# Editing a minibinder against a sigma-70 subunit

The target is RNA polymerase subunit sigma-70 from Megasphaera, possibly a single domain of it. Its binding site is largely helical and mixes lysines and arginines with exposed aromatic and aliphatic side chains.

Target sequence: MTAKEFLNQIRRQEKLLRAVERERDQIRADMLNLKGAKLNERVTGTKQSDLSDAYIRLETYEERVNDEWDRLIGLREQGKKLIATVEDADQQTILYDRYINCMSWEEIAVGMHYSWRHTLRVHGAALQNLKDVI

Starting binder, 92 residues: SDDDDDEVEVIVFSGENDNDYESVTVPEPEDGLAEAFVEAILRRFSGSSGSFSFFSDEINDEQEPLLAEAFREHGYELIPTEPNFYKVEPLQ

The binder's strands lie against target Trp105, Trp116 and Leu120, while its acidic residues pair with target Arg98, Arg117 and Arg121. All structures and binding outcomes here are computed, not measured. Each variant is built from, and compared with, the best design so far, called the current lead. Edits always refer to the binder.

## p.Asp5Leu

The p.Asp5Leu edit is predicted to be beneficial. Asp5, in the binder's acidic N-terminal loop, has no lasting contact with the target, whereas leucine rests against target Lys15. Lysine has a hydrocarbon stem beneath its charge, and covering that stem may explain the gain. This variant becomes the current lead.

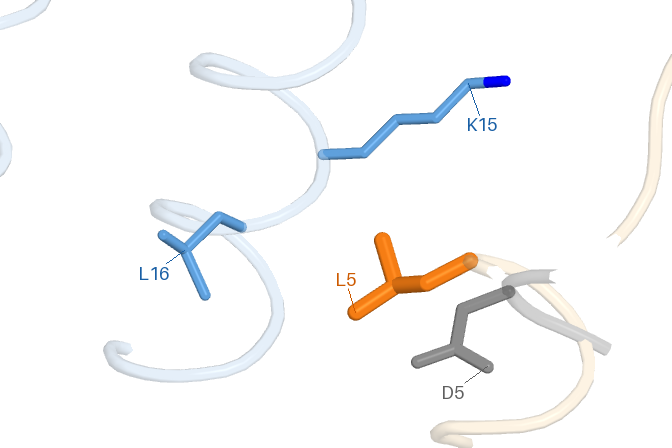
The p.Asp5Leu edit near target Lys15 and Leu16, with the old side chain in gray, the new one in orange and target residues in blue. Here and below, any dashes link polar atoms that lie close in one sampled model; only those that persist from model to model count as bonds in the text.

## p.Asp57Glu

With p.Asp57Glu, the design is expected to be a weaker binder. The loop residue Asp57 forms a salt bridge with target Arg98, hydrogen bonds to Tyr99 and, through the backbone, Asn8, and lies against Trp105 and His123. Glutamate keeps the polar links and adds bonds to Arg11 and Trp105, but loses the close packing. Binder Glu58 and Asn60 also release target Lys15 and Glu5. The extra methylene probably disturbs a snug fit, and Asp57 stays.

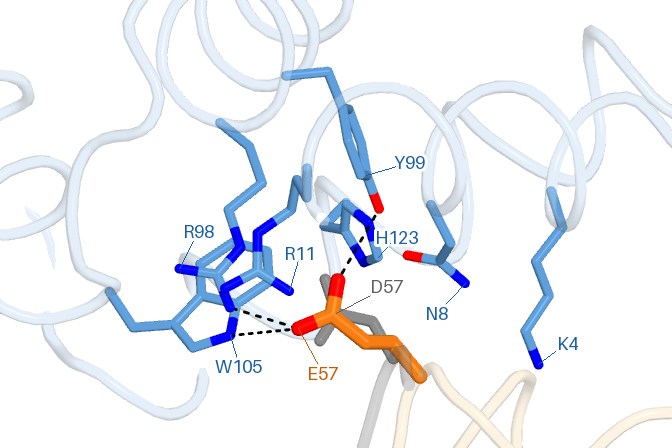
The p.Asp57Glu edit among target Asn8, Arg11, Arg98, Tyr99, Trp105 and His123.

## p.Glu82Gln

The prediction for p.Glu82Gln is deleterious. Glu82, on the binder's fourth strand, forms a salt bridge with target Arg121, which glutamine only grazes. Since the two side chains are nearly the same size, the missing charge is the likely cause. Glu82 is retained.

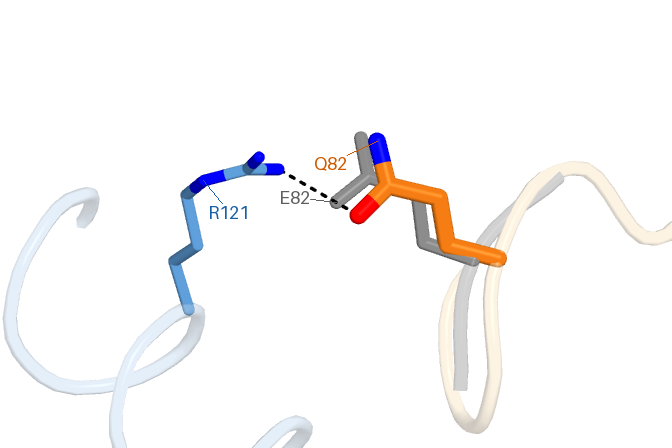
The p.Glu82Gln edit beside target Arg121.

## p.Tyr21Glu

The p.Tyr21Glu variant is expected to be a stronger binder. On the second strand, Tyr21 both touches and hydrogen bonds to target Trp116; glutamate keeps only the packing. Elsewhere, binder Glu9 settles against target Ser104 and Trp105 and bonds to the Trp105 backbone, while binder Asn60 and Pro83 lose contact with target Glu5 and Gln128. A slimmer side chain may let the sheet seat differently. Glu21 enters the current lead.

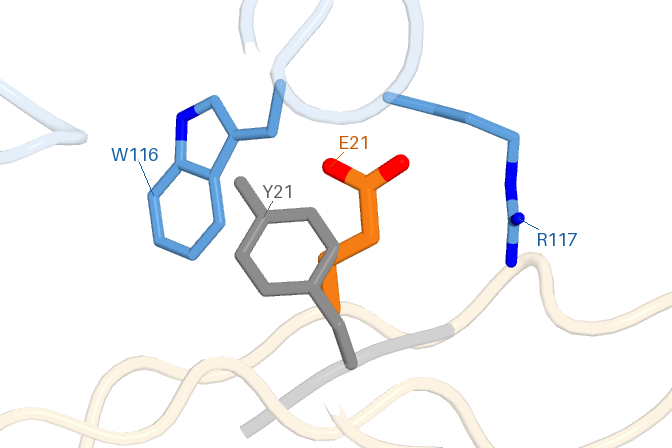
The p.Tyr21Glu edit beside target Trp116 and Arg117.

## p.Glu9Phe

The p.Glu9Phe edit is predicted to be strongly deleterious. On the first strand, phenylalanine still touches target Trp105, but gives up Glu9's salt bridge with Arg98, its backbone hydrogen bond to Trp105 and its contact with Ser104. Binder Asp57 also loses its bond to target Tyr99, and Glu58 its bridges to Arg11 and Arg98. An aromatic ring apparently cannot replace a carboxylate in this charged network, even with added packing at binder Pro83 and Phe85. Glu9 stays.

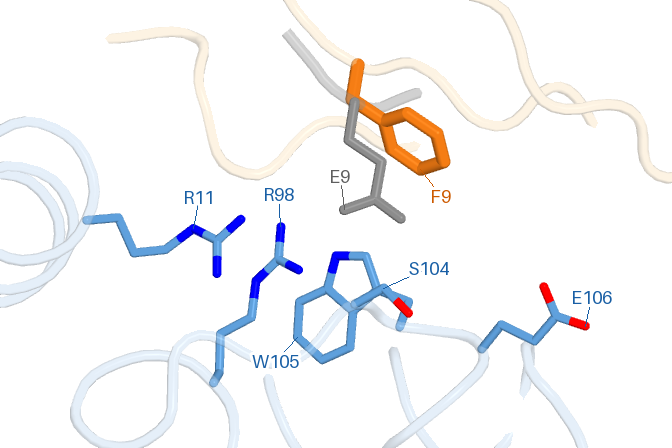
The p.Glu9Phe edit near target Arg11, Arg98, Ser104 and Trp105.

## p.Glu21Gly, p.Phe55Val and p.Glu82Val

Combining p.Glu21Gly, p.Phe55Val and p.Glu82Val is expected to give a much weaker binder. Gly21 hardly reaches target Trp116. On the third strand, Val55 keeps phenylalanine's contact with target Leu120 but not with Trp105, and Val82 forfeits the Arg121 salt bridge. That last loss echoes p.Glu82Gln, although the damage cannot be apportioned among the edits. None is kept.

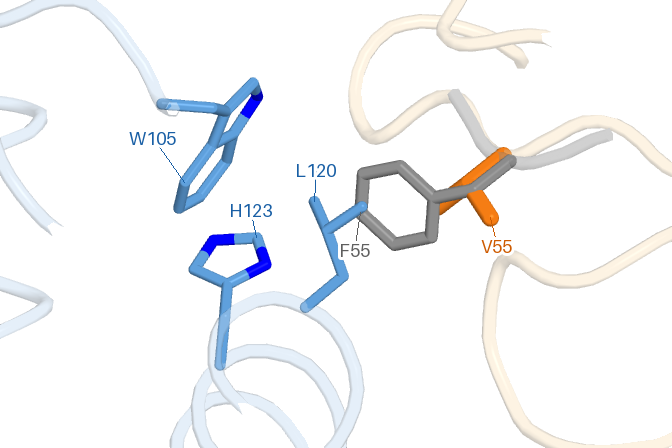
The p.Phe55Val edit near target Trp105, Leu120 and His123.

## p.Glu9Asn, p.Ser23Tyr and p.Asp57Leu

Together, p.Glu9Asn, p.Ser23Tyr and p.Asp57Leu are predicted to be severely deleterious. The complex cannot be modelled reliably, so the new contacts are unknown. The edits remove the binder carboxylates at positions 9 and 57, which pair with target Arg98, and put a large ring where the second strand's Ser23 meets target Trp116. Lost charge and crowding are both plausible causes. The current lead stands.

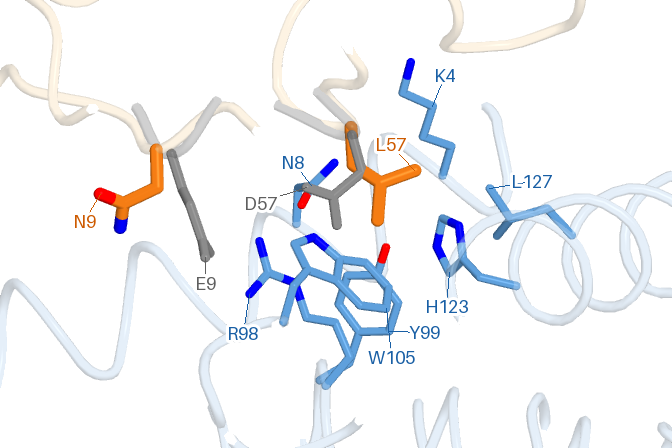
The p.Asp57Leu and p.Glu9Asn edits, laid onto the earlier design's pose near target Asn8, Arg98, Tyr99 and Trp105.

## p.Glu58Gln

The p.Glu58Gln edit is predicted to be neutral. The loop residue Glu58 forms salt bridges with target Arg11, Lys15 and Arg98, all of which glutamine merely brushes. Binder Asp18 meanwhile gains a backbone hydrogen bond to target Arg117. Either this compensates or the bridges contribute little, as is common for solvent-exposed ion pairs. The edit is not adopted.

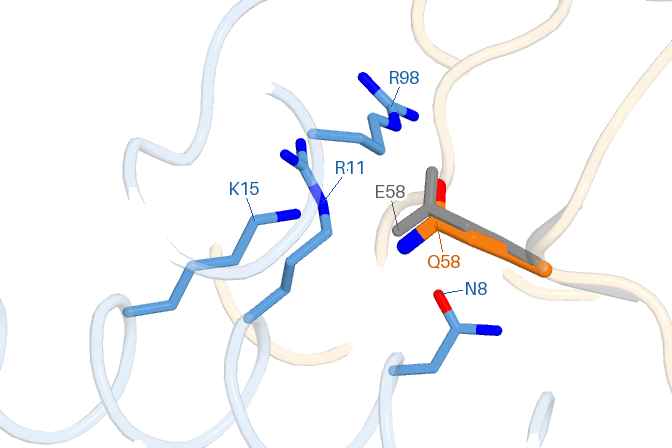
The p.Glu58Gln edit near target Asn8, Arg11, Lys15 and Arg98.

## p.Ser23Gln and p.Asn84Leu

A weaker binder is expected from p.Ser23Gln with p.Asn84Leu. Gln23 touches target Trp116 as serine does, while the loop residue Leu84 trades asparagine's hydrogen bond to target Lys4 for a nonpolar contact. Binder Glu9 gains a bridge to target Arg11 but leaves Ser104 and Trp105. The lost hydrogen bonds may account for the decline, though this variant alone cannot separate the edits. Both are set aside.

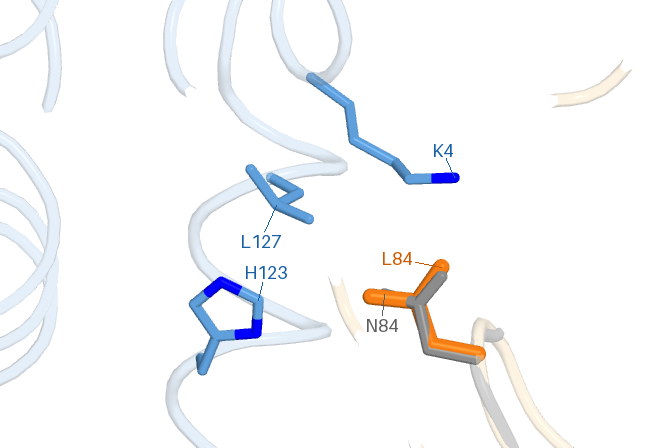
The p.Asn84Leu edit near target Lys4, His123 and Leu127.

## p.Glu21Gln and p.Phe55Tyr

The pair p.Glu21Gln and p.Phe55Tyr is predicted to be beneficial. Gln21 maintains the contact with target Trp116. Tyr55 leaves target Trp105 but stays on Leu120, reaches Gly124, and hydrogen bonds to His123 and the Gly124 backbone. Binder Pro83 and Phe85 gain packing along the same target helix, while Glu9 loses its hold on Ser104 and Trp105.

Anchoring by the new hydroxyl is an attractive explanation, but neither edit is tested alone. Both pass into the current lead.

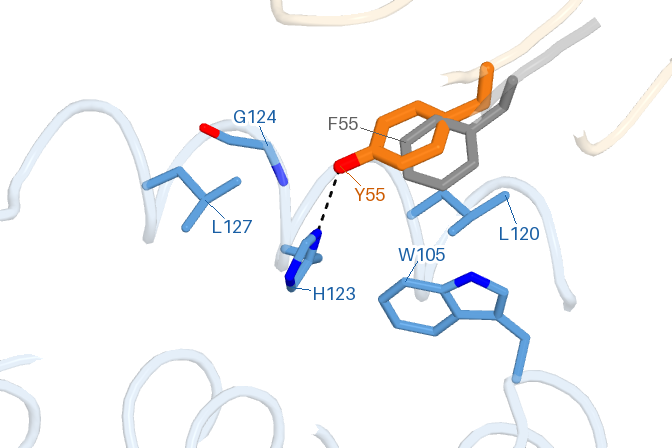
The p.Phe55Tyr edit among target Trp105, Leu120, His123 and Gly124.

## p.Ile11Val, p.Asp18Glu and p.Ile59Leu

With p.Ile11Val, p.Asp18Glu and p.Ile59Leu, the design is expected to be a stronger binder. On the first strand, Val11 preserves isoleucine's contacts with target Trp105, Trp116 and Leu120. In the loops, Leu59 keeps the backbone hydrogen bond to target Lys4, while Glu18 loses aspartate's bridge to Arg117 and only skims Ser115.

The edited residues' own contacts do not explain the gain. It may arise elsewhere, since binder Glu9 gains a bridge to target Arg11, Asp57 regains Arg98, and Ser23 returns to Trp116. All three edits are carried forward.

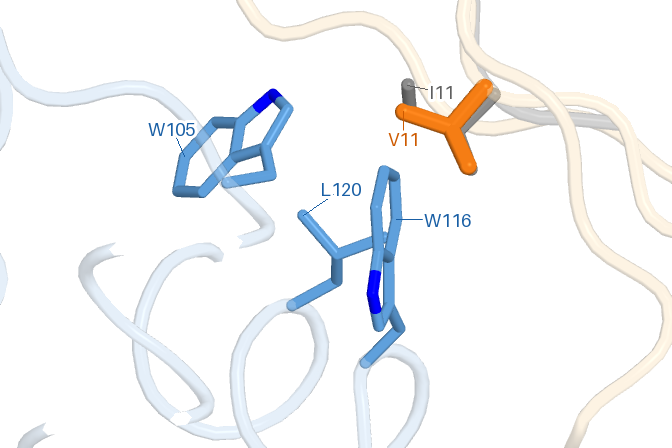
The p.Ile11Val edit against target Trp105, Trp116 and Leu120.

## p.Phe85Met

A neutral effect is predicted for p.Phe85Met. Phe85, on the fifth strand, lies against target Leu120 and Arg121, whereas methionine finds no persistent partner. The ring's contacts therefore seem dispensable in this setting. The current lead keeps Phe85.

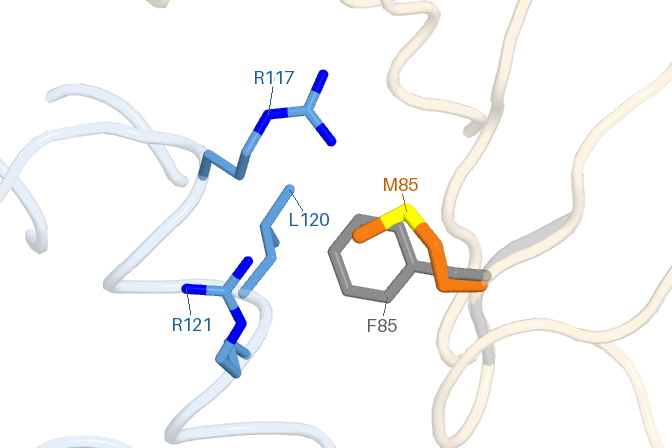
The p.Phe85Met edit near target Arg117, Leu120 and Arg121.

## p.Ala40Glu, p.Ser49Thr and p.Phe85Met

The combination of p.Ala40Glu, p.Ser49Thr and p.Phe85Met is predicted to be neutral. Position 40, in the binder's first helix, and position 49, in a loop, make no steady contact before or after editing. Met85 only brushes target Arg117 and Leu120. Binder Phe13 picks up target Trp116 and Glu18 bridges to Arg117, without net benefit. None of the edits is retained.

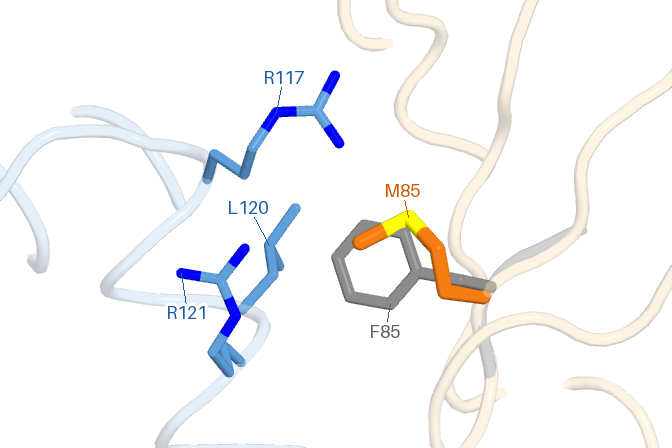
The p.Phe85Met edit in this combination, beside target Arg117, Leu120 and Arg121.

## p.Ser23Gln

On its own, p.Ser23Gln is expected to bind about as well as the current lead. Either side chain touches target Trp116; binder Glu18 gains contact with target Arg117 as Val11 loses Trp105. This tolerance points to p.Asn84Leu as the likelier liability in the earlier pair, although the surrounding sequence has since changed. Ser23 remains.

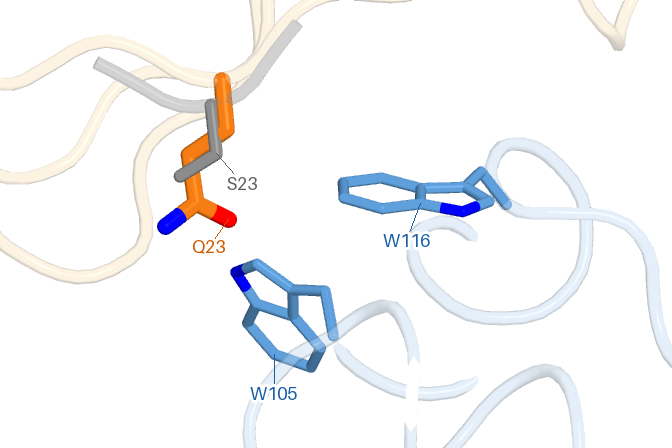
The p.Ser23Gln edit near target Trp105 and Trp116.

## p.Val12Leu

For p.Val12Leu, the prediction is neutral. Neither side chain engages the target. Side chains alternate between the faces of a strand, so position 12 probably points away while binder Val11 and Phe13 face the site. Val12 is kept.

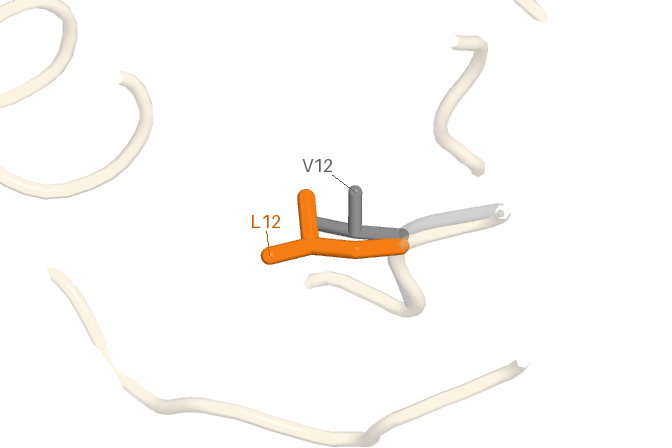
The p.Val12Leu edit, with no target residue close enough to be drawn.

## p.Asp4Glu and p.His74Arg

Jointly, p.Asp4Glu and p.His74Arg are predicted to be neutral. In the N-terminal loop, Glu4 makes a salt bridge with target Arg22 that aspartate does not. Position 74, in the second helix, stays out of contact either way. A bridge from a presumably mobile tail may be worth little, and the current lead is unchanged.

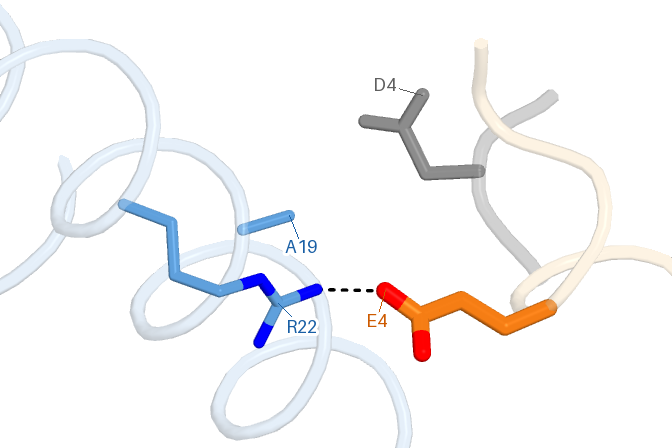
The p.Asp4Glu edit near target Ala19 and Arg22, with the old binder laid onto the new pose.

## p.Glu9Lys, p.Glu82Asn and p.Pro83Ser

The variant carrying p.Glu9Lys, p.Glu82Asn and p.Pro83Ser is expected to be a far weaker binder. Lys9 loses the bridges to target Arg11 and Arg98, which would tend to repel it, and Asn82 loses Arg121. The loop residue Ser83 keeps proline's contacts with target Gly124 and Gln128 and adds a hydrogen bond to the Gly124 backbone. The earlier single edits at positions 9 and 82 suggest that the lost carboxylates are responsible. All three edits are discarded.

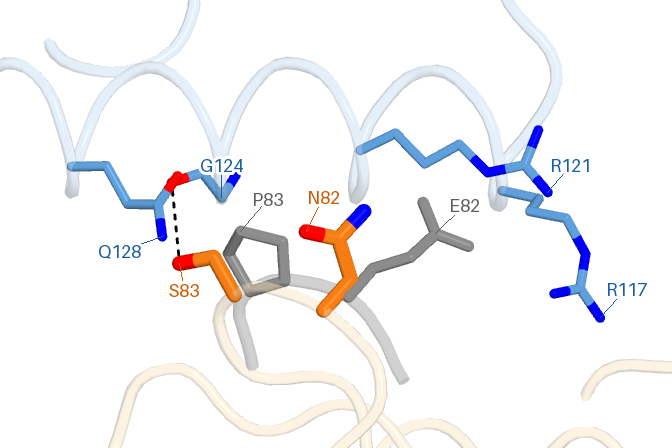
The p.Pro83Ser and p.Glu82Asn edits near target Arg117, Arg121, Gly124 and Gln128.

## The resulting design

The best design overall is the variant that introduces p.Ile11Val, p.Asp18Glu and p.Ile59Leu. Relative to the start, it also carries p.Asp5Leu, p.Tyr21Gln and p.Phe55Tyr. It is expected to be a much stronger binder than the starting design, and its interface is modelled with confidence.

Final sequence: SDDDLDEVEVVVFSGENENDQESVTVPEPEDGLAEAFVEAILRRFSGSSGSFSFYSDELNDEQEPLLAEAFREHGYELIPTEPNFYKVEPLQ

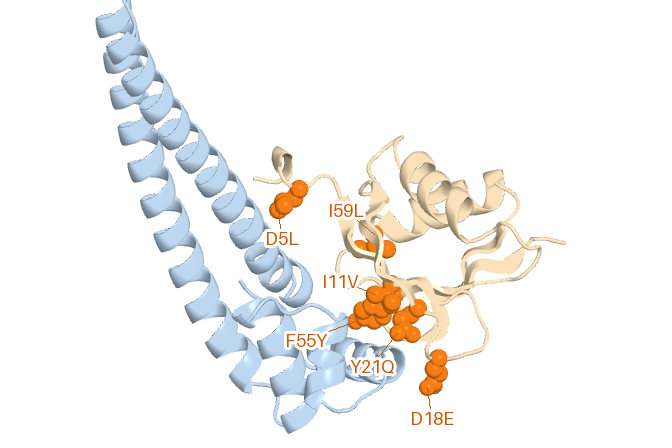
The whole final complex, with the target in pale blue, the binder in pale orange and side chains that differ from the start as orange spheres.

## What this target wants from a binder

The predictions favor carboxylates at specific binder positions: Glu9 facing target Arg11 and Arg98, Asp57 between Arg98 and Tyr99, and Glu82 facing Arg121. Length matters as well as charge, since glutamate at position 57 is predicted to be deleterious. The bridges from binder positions 4 and 58 appear optional.

Against target Trp105, Trp116 and Leu120, the favored binder offers a nonpolar surface built from Val11, Phe13 and Tyr55, whose hydroxyl can also bond to target His123 and Gly124. A slender polar residue, glutamate or glutamine, suits position 21 beside Trp116. Leucine is favored at position 5, where it finally rests on target Arg12, and Asn84 seems worth keeping for its hydrogen bond to target Lys4. Binder positions 12, 23 and 85 tolerate the single edits tried.

The predictions argue against removing or reversing the charge at position 9, neutralizing position 82, or replacing Asp57. They also disfavor shrinking positions 21 and 55 to glycine and valine, although that evidence comes only from a variant that loses Glu82 as well.